Interviewer: A tryptophan sits in a loop at the site on our target, the DUF523 domain-containing protein from Methanothrix, and we have a 70-residue minibinder to set against it.

The target sequence is: MSSNCDHVEILVAAHCLLNPLTRVRGLQPIPYRVAGPTVQLPCPEFLYLGPERWAVTRNQLDLPKFRRFCRMLIAHYADLLEMLVRRGTRLRIVGIAGSPSCGVYTTSCGYEGGLVGEAKHERVPGRGVFMEELMAELERRGVIFQAEEVG

The starting binder is: GETVVFEFIDEEGEKIIIEVSKDFLDKLSKSDLKYFNTLKKNMDPDDPKDGKFFISQLKKLEKYYEKKQQ

Folding the sequences together gives this model.
């Protein structure tokens, strides 16, 4: 009875939250548990730079070709999310704090990047390149969402 | 020594030629060689920002392997 009044919320999770095998070399899994309906986003860094990649910063990933790649990855997900929202689903996007691609409120900037443990990445206010592209596309479509980040 | 040559366009539209020592490439671990080859595949040589990123990553690899040899 009370469930008839509830709005379904769908979690839209950065890839590495649910698949730690895609984390950049040397980083620990982020402890994060999901309950309920979930869409796992692709990991643009893993797909573009490969599993053997060194860590990079947001300013290094802010490349026209990388952004076009991100938009290509997003297209079918944006279609799915738009359809769900039109049917009454609420969206909650979950990013990775400090991520150059998947940060929502913070990202990595100011340093050259490099192997984890050899170089430092400065966490700064900002948004990862992939999250910028995803959220811009959803906003262009008028798709409402909430956002958070973990890690 | 032998080199591998890469060509990029700078922000002013001029050709930049980057030579990478084959001796250096032969020293890369299997993983780092795979990373280098992925960068090479995905960088657009006609976009100055991609060229700059590729050069930056190449320099990091070179510095790491120089340091490792000392």
């Amino acid at each position: 009875m009370s469930s008839n009044c509830d709005h379904v919320e769908i979690l839209v999770a950065a890839h590495c939250l649910l698949n730690p095998l895609t984390r950049v070399r040397g980083l620990q899994p982020i402890p994060y548990r999901v309950a309920g309906p979930t869409v796992q986003l692709p990991c643009p860094e893993f797909l573009y730079l490969g599993p053997e990649r060194w860590a990079v910063t947001r300013n290094q990933l802010d490349l026209p070709k990388f952004r076009r790649f991100c938009r290509m990855l997003i297209a079918h997900y944006a279609d799915l999310l738009e359809m769900l929202v039109r049917r009454g689903t609420r969206l909650r996007i979950v990013g990775i704090a400090g991520s150059p691609s998947c940060g929502v409120y913070t990202t990595s900037c100011g340093y050259e990047g490099g192997l984890v443990g050899e170089a430092k990445h400065e966490r700064v206010p900002g948004r990862g390149v992939f999250m910028e592209e995803l959220m811009a596309e959803l906003e262009r479509r008028g798709v409402i969402f909430q956002a958070e980040e973990v890690g | 020594g032998e080199t591998v040559v890469f060509e990029f366009i700078d922000e002013e539209g001029e050709k930049i030629i980057i030579e990478v020592s084959k001796d250096f490439l032969d020293k890369l671990s299997k993983s780092d060689l795979k990373y280098f080859n992925t960068l090479k595949k995905n960088m657009d040589p006609d976009d100055p920002k991609d060229g700059k990123f590729f050069i930056s990553q190449l320099k990091k690899l070179e510095k790491y392997y120089e340091k490792k040899q000392q």

How do they meet?

Designer: Every structure and binding outcome here is computed, not measured. That tryptophan is the target's W54, and the binder's second and third helices both touch it. The second also runs past the target's E52, L49 and Y48, while the third reaches its Q60, L63 and P64. Each round changes the baseline, meaning the best design so far.

Interviewer: The binder's Y35, in the second helix, rests against the target's E52, R53 and W54. If I introduce Y35E, does predicted binding go down?

Designer: Yes, it drops sharply, and the binder no longer has a reliable pose. Glutamate probably cannot replace the ring's broad surface, and it brings a negative charge close to the target's E52.

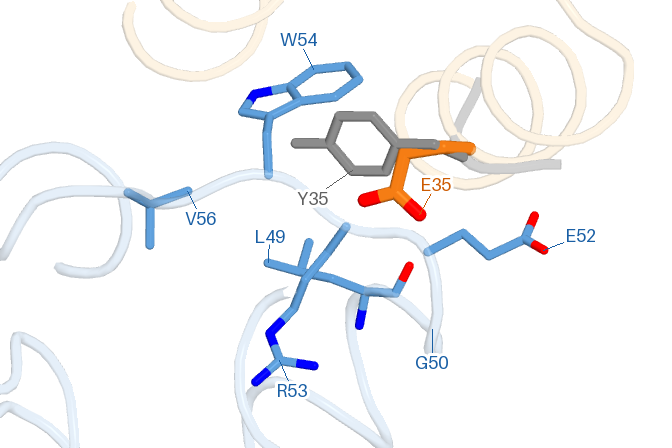
Y35E beside the target's E52, R53 and W54, with the old side chain gray, the new one orange and target residues blue. Here and below, any dashes link polar atoms that lie close in one sampled model; the text goes by what most predictions agree on, which may be fewer bonds.

Interviewer: In the same helix, S31 touches and hydrogen-bonds to the target's E52. What would you expect S31D to do to binding?

Designer: Probably weaken it greatly. Again no dependable pose emerges. Serine can donate a hydrogen bond to a carboxylate, whereas aspartate would tend to repel it.

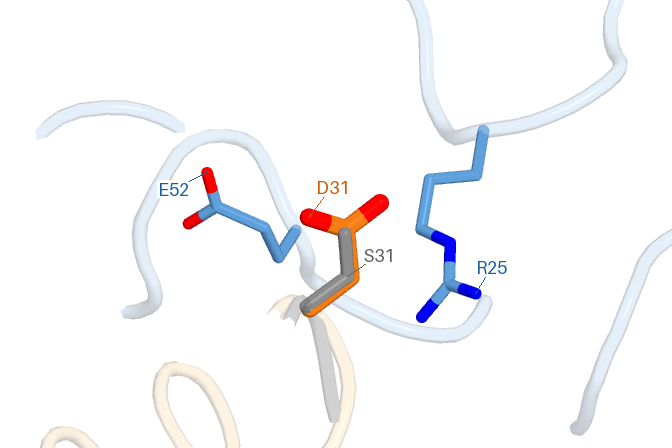
S31D with the target's R25 and E52.

Interviewer: The binder's L39, also in that helix, only grazes the target's L49. Is the L39Y variant predicted to bind less or more avidly than the baseline?

Designer: Far less avidly, with no convincing placement on the target. So light a contact doesn't explain that, though tyrosine may be too bulky for the space.

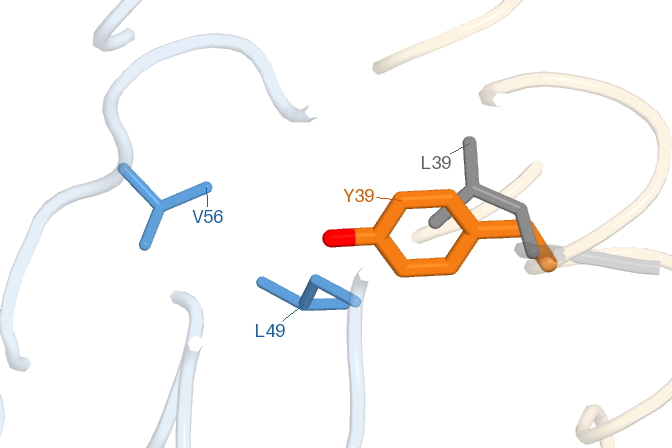
L39Y laid onto the earlier design's pose, with the target's L49 and V56.

Interviewer: In the third helix, Y64 lies against the target's W54, L115 and E118. Is modelled binding impaired by Y64L?

Designer: Yes, it's impaired. Leucine just brushes the target's E118, and the binder's D32 also loses its hold on W54. The larger ring seems to help keep that tryptophan enclosed.

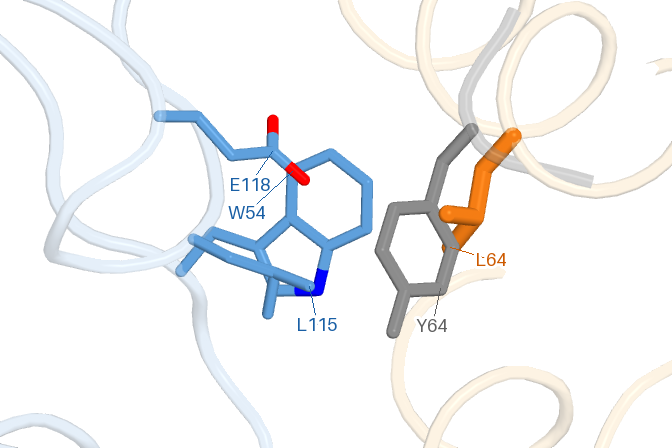
Y64L with the target's W54, L115 and E118.

Interviewer: A turn earlier, the binder's K60 touches the target's W54 and E112. If I introduce K60S, does predicted binding fall?

Designer: No, it goes up. Serine still touches W54. The lysine had no salt bridge with E112 to lose, and a short side chain may let the helix settle closer to the target's glycine-rich loop. K60S joins the baseline.

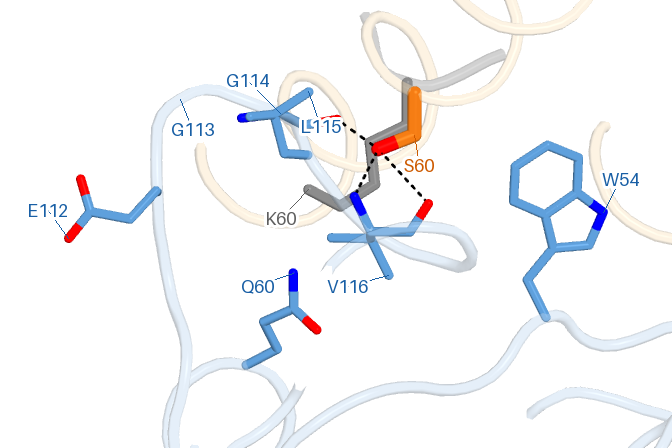
K60S with the target's W54, E112, G113 and G114.

Interviewer: Back in the second helix, D32 forms a salt bridge with the target's R25, and both touches and hydrogen-bonds to W54. What do you expect from D32H?

Designer: Probably weaker binding. Histidine stays against the tryptophan but makes neither polar link, which suggests the carboxylate is what counts here.

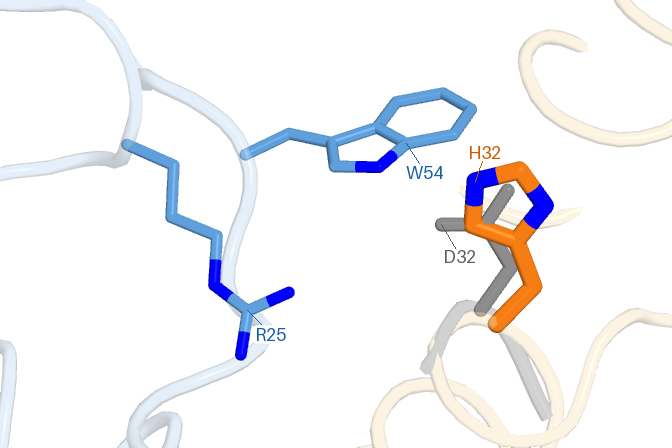
D32H with the target's R25 and W54.

Interviewer: The binder's D50, early in the third helix, skims the target's L63 and K65. Would D50W be expected to bind less or more avidly?

Designer: Less avidly. The big ring hardly meets L63. New hydrogen bonds link the binder's M43 backbone to the target's K65 and the binder's S56 to the target's Q60, but the binder's K49 leaves the target's P64. Losing a negative charge near K65 may be the cost.

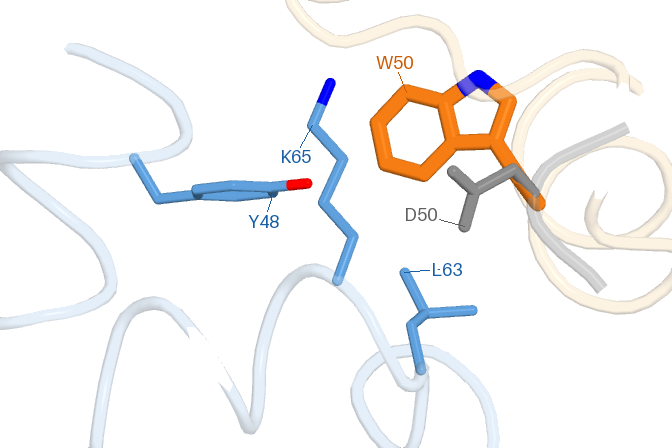
D50W with the target's Y48, L63 and K65.

Interviewer: L61, in the binder's third helix, leans on the target's W54. Does L61M impair predicted binding?

Designer: Not at all; it's enhanced. Methionine keeps that contact, while the binder's S60 lets go of W54. The binder's Q57 now touches the target's G113 and hydrogen-bonds to its Q60 and the backbone of its G114. A flexible, unbranched chain may fit the tryptophan in a way that brings Q57 into reach. The baseline now carries K60S/L61M.

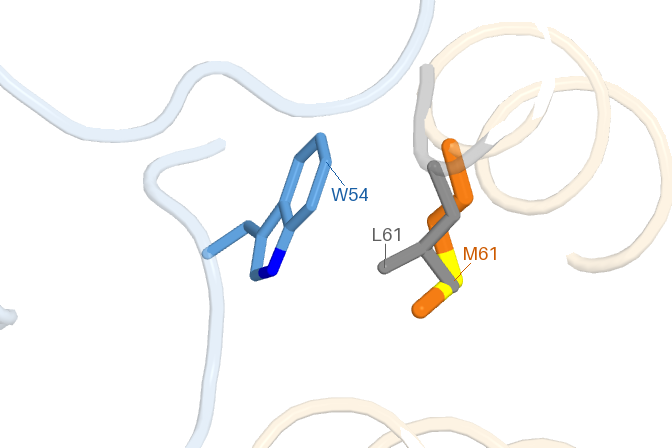
L61M with the target's W54.

Interviewer: T38, in the second helix, sits against the target's L49. If I introduce T38G, does computed binding go down?

Designer: Yes, steeply. Glycine makes no lasting contact. The binder's S56 and S60 pick up contacts, but its S31 and Q57 lose their hydrogen bonds to the target's E52 and Q60. Removing the side chain probably leaves a gap, and glycine also tends to loosen a helix.

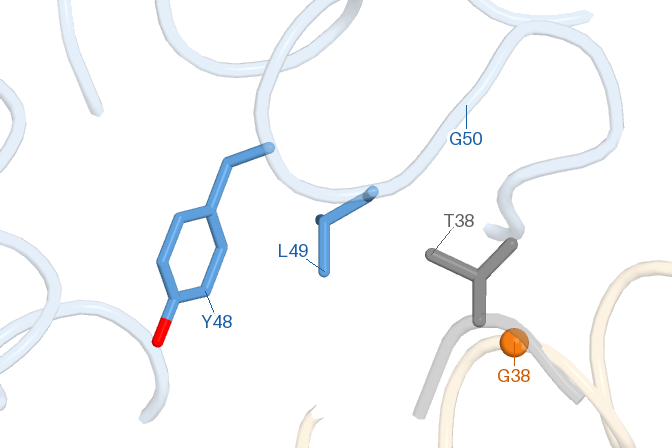
T38G with the target's Y48, L49 and G50.

Interviewer: Take the binder's Q57, which touches the target's G113 and hydrogen-bonds to its Q60 and G114 backbone. What should Q57M do to binding?

Designer: Probably weaken it. Methionine lies against the target's W54, G113 and G114, and the binder's N42 and D47 gain contacts, but the glutamine's hydrogen bonds are gone. Exposed backbone seems better served by an amide than by a greasy chain.

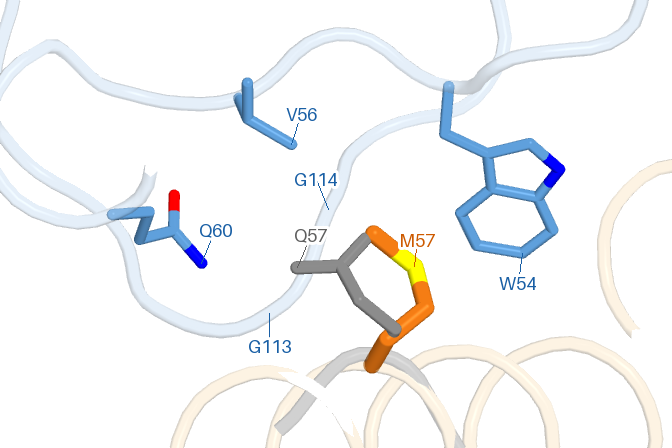
Q57M with the target's W54, Q60, G113 and G114.

Interviewer: The binder's N42, in the second helix, touches the target's Y48 and hydrogen-bonds to its backbone, while its own backbone bonds to the target's K65. Is N42L predicted to bind less or more avidly?

Designer: Less avidly. Leucine touches the target's Y48 and L49 and keeps the backbone link to K65, but it cannot hydrogen-bond to Y48. The binder's S31 and Q57 lose bonds too, so the asparagine may help hold the whole interface in register.

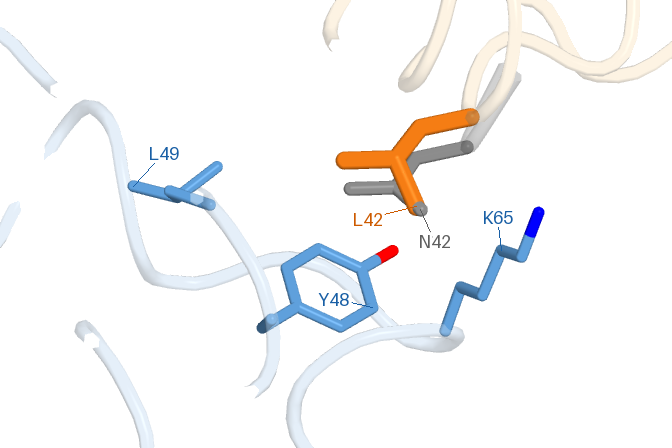
N42L with the target's Y48, L49 and K65.

Interviewer: Return to the binder's D50, lightly touching the target's L63 and K65. Is modelled binding impaired by D50I?

Designer: Yes, severely. Isoleucine packs against both, and the binder's K63 even gains a salt bridge with the target's E112, but the binder's Q57 loses its network. Closer packing here apparently doesn't make up for the aspartate, and may shift the third helix.

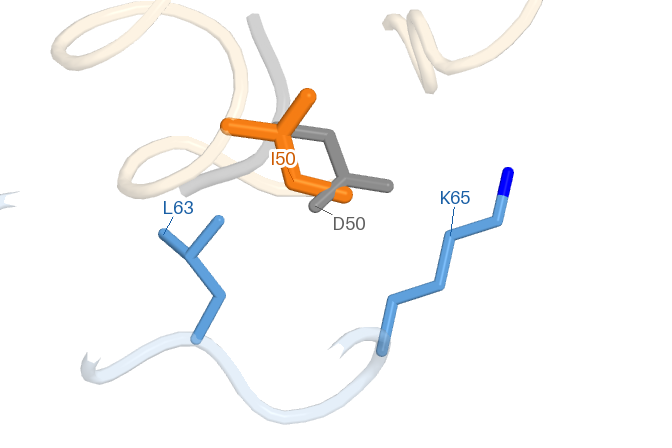
D50I with the target's L63 and K65.

Interviewer: D47, in the loop between those binder helices, just grazes the target's P64. If I introduce D47W, does predicted binding decline?

Designer: Yes, it declines. Tryptophan settles on the proline, but the binder's K49 loses that same contact, and its Q57 parts from the target's Q60 and G113. Despite new contacts elsewhere, the ring seems to displace more than it adds.

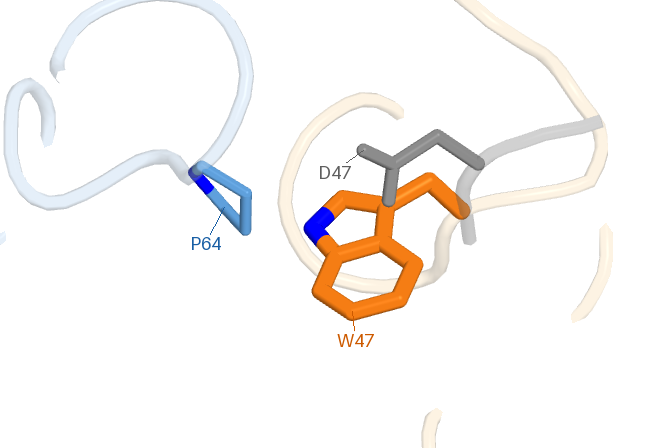
D47W with the target's P64.

Interviewer: What would you expect from Y35H, putting a different ring where the binder's tyrosine meets the target's E52, R53 and W54?

Designer: Probably much weaker binding. Histidine touches the same residues, yet the third helix rearranges its contacts and the binder's Q57 loses its network. Taken with the glutamate, this suggests the position needs a large, fairly hydrophobic ring.

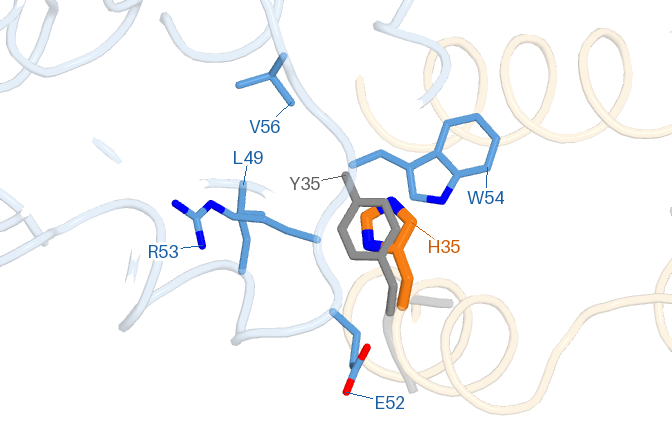
Y35H with the target's E52, R53 and W54.

Interviewer: The binder's F53, in the third helix, nestles among the target's L49, V56, Q60 and L63. Would F53Q be expected to bind less or more avidly?

Designer: Less avidly. Glutamine keeps the target's Q60 and L63 but misses its L49 and V56. The binder's K49 trades the target's P64 for a hydrogen bond to the D62 backbone, and the binder's Q57 loses contacts. The hydrophobic patch is probably left partly uncovered.

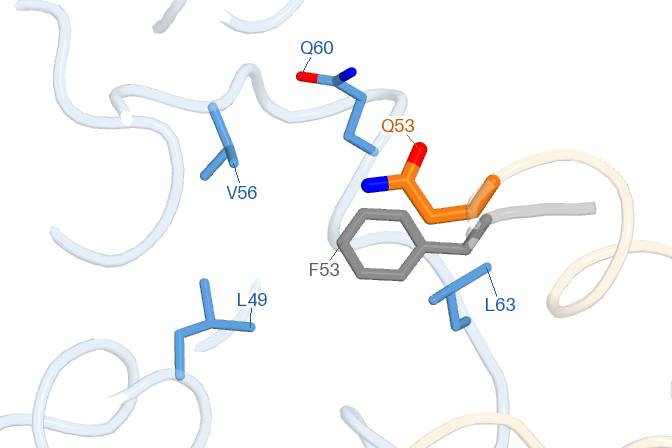
F53Q with the target's L49, V56, Q60 and L63.

Interviewer: Does D50K impair predicted binding, given the binder aspartate's faint contact with the target's L63 and K65?

Designer: Yes, heavily, and no trustworthy pose remains. Lysine may be repelled by the target's K65. Every replacement tried here removes the negative charge, so the aspartate may matter through attraction at a distance, or by steadying the start of its helix.

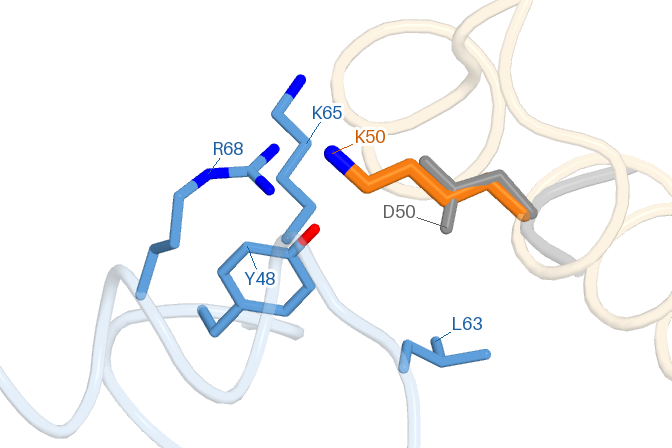
D50K laid onto the earlier design's pose, with the target's L63, K65 and R68.

Interviewer: If I introduce F53L, where the binder's ring spans the target's L49, V56, Q60 and L63, does computed binding go down?

Designer: Yes, a long way. Leucine also misses the target's L49 and V56. The binder's K52 and S56 gain contacts, but its Q57 and S60 lose hydrogen bonds to the target's G114 backbone. Being hydrophobic is apparently not enough without the ring's shape and reach.

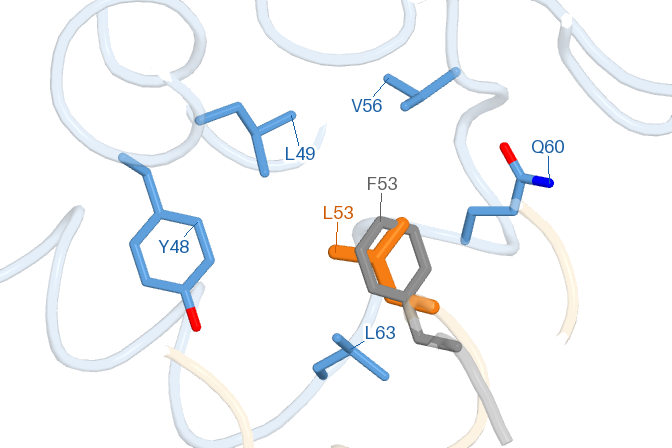
F53L with the target's L49, V56, Q60 and L63.

Interviewer: And what would you expect F53Y to do at that same patch?

Designer: Probably weaken binding a great deal. Tyrosine too keeps only the target's Q60 and L63, and the binder's Q57 and S60 lose hydrogen bonds to the glycine-rich loop. The hydroxyl may have no room, pushing the ring aside. All the replacements lose the target's L49 and V56, which points to a close fit for phenylalanine.

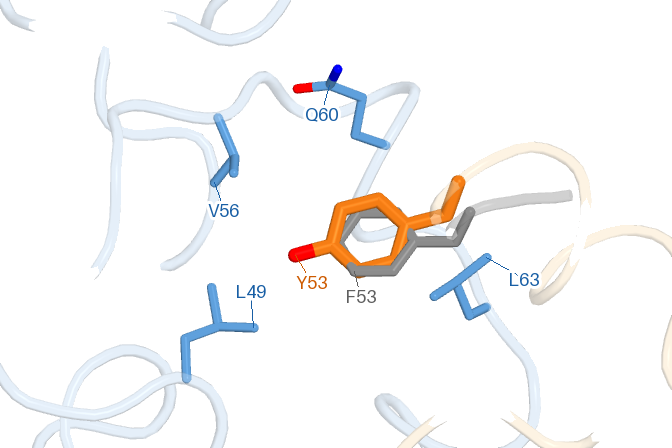
F53Y with the target's L49, V56, Q60 and L63.

Interviewer: Which design comes out best?

Designer: K60S/L61M, which is predicted to bind far better than the start, with a confidently modelled interface. Its S60 lies against the target's G113 and G114 and hydrogen-bonds to the backbone of E112 and G114, while its Y64 touches the target's W54 and V116.

Its sequence is: GETVVFEFIDEEGEKIIIEVSKDFLDKLSKSDLKYFNTLKKNMDPDDPKDGKFFISQLKSMEKYYEKKQQ

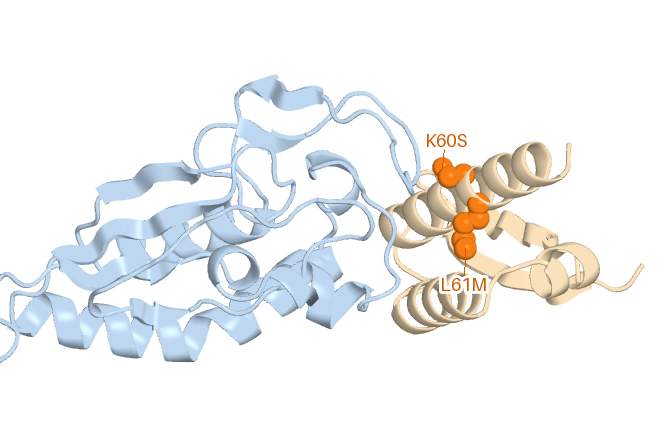
The final complex, with the target pale blue, the binder pale orange and the side chains changed by K60S/L61M as orange spheres.

Interviewer: So what does this target want from a binder?

Designer: The predictions favor surrounding the target's W54 with tyrosines at binder positions 35 and 64, methionine at 61, and an aspartate at 32 that also pairs with the target's R25. They favor phenylalanine at 53 and threonine at 38 against the hydrophobic patch around the target's L49. Polar partners suit the rest: serine at 31 for the target's E52, asparagine at 42 for its Y48 backbone, and glutamine at 57 with a small serine at 60 for its glycine-rich loop.

They argue against negative charge beside the target's E52, shrinking the aromatic rings, adding a hydroxyl at binder position 53, and trading hydrogen bonds for hydrophobic contact. Even the lightly touching binder residues L39, D47 and D50 fare better in the models than the larger side chains tried in their place.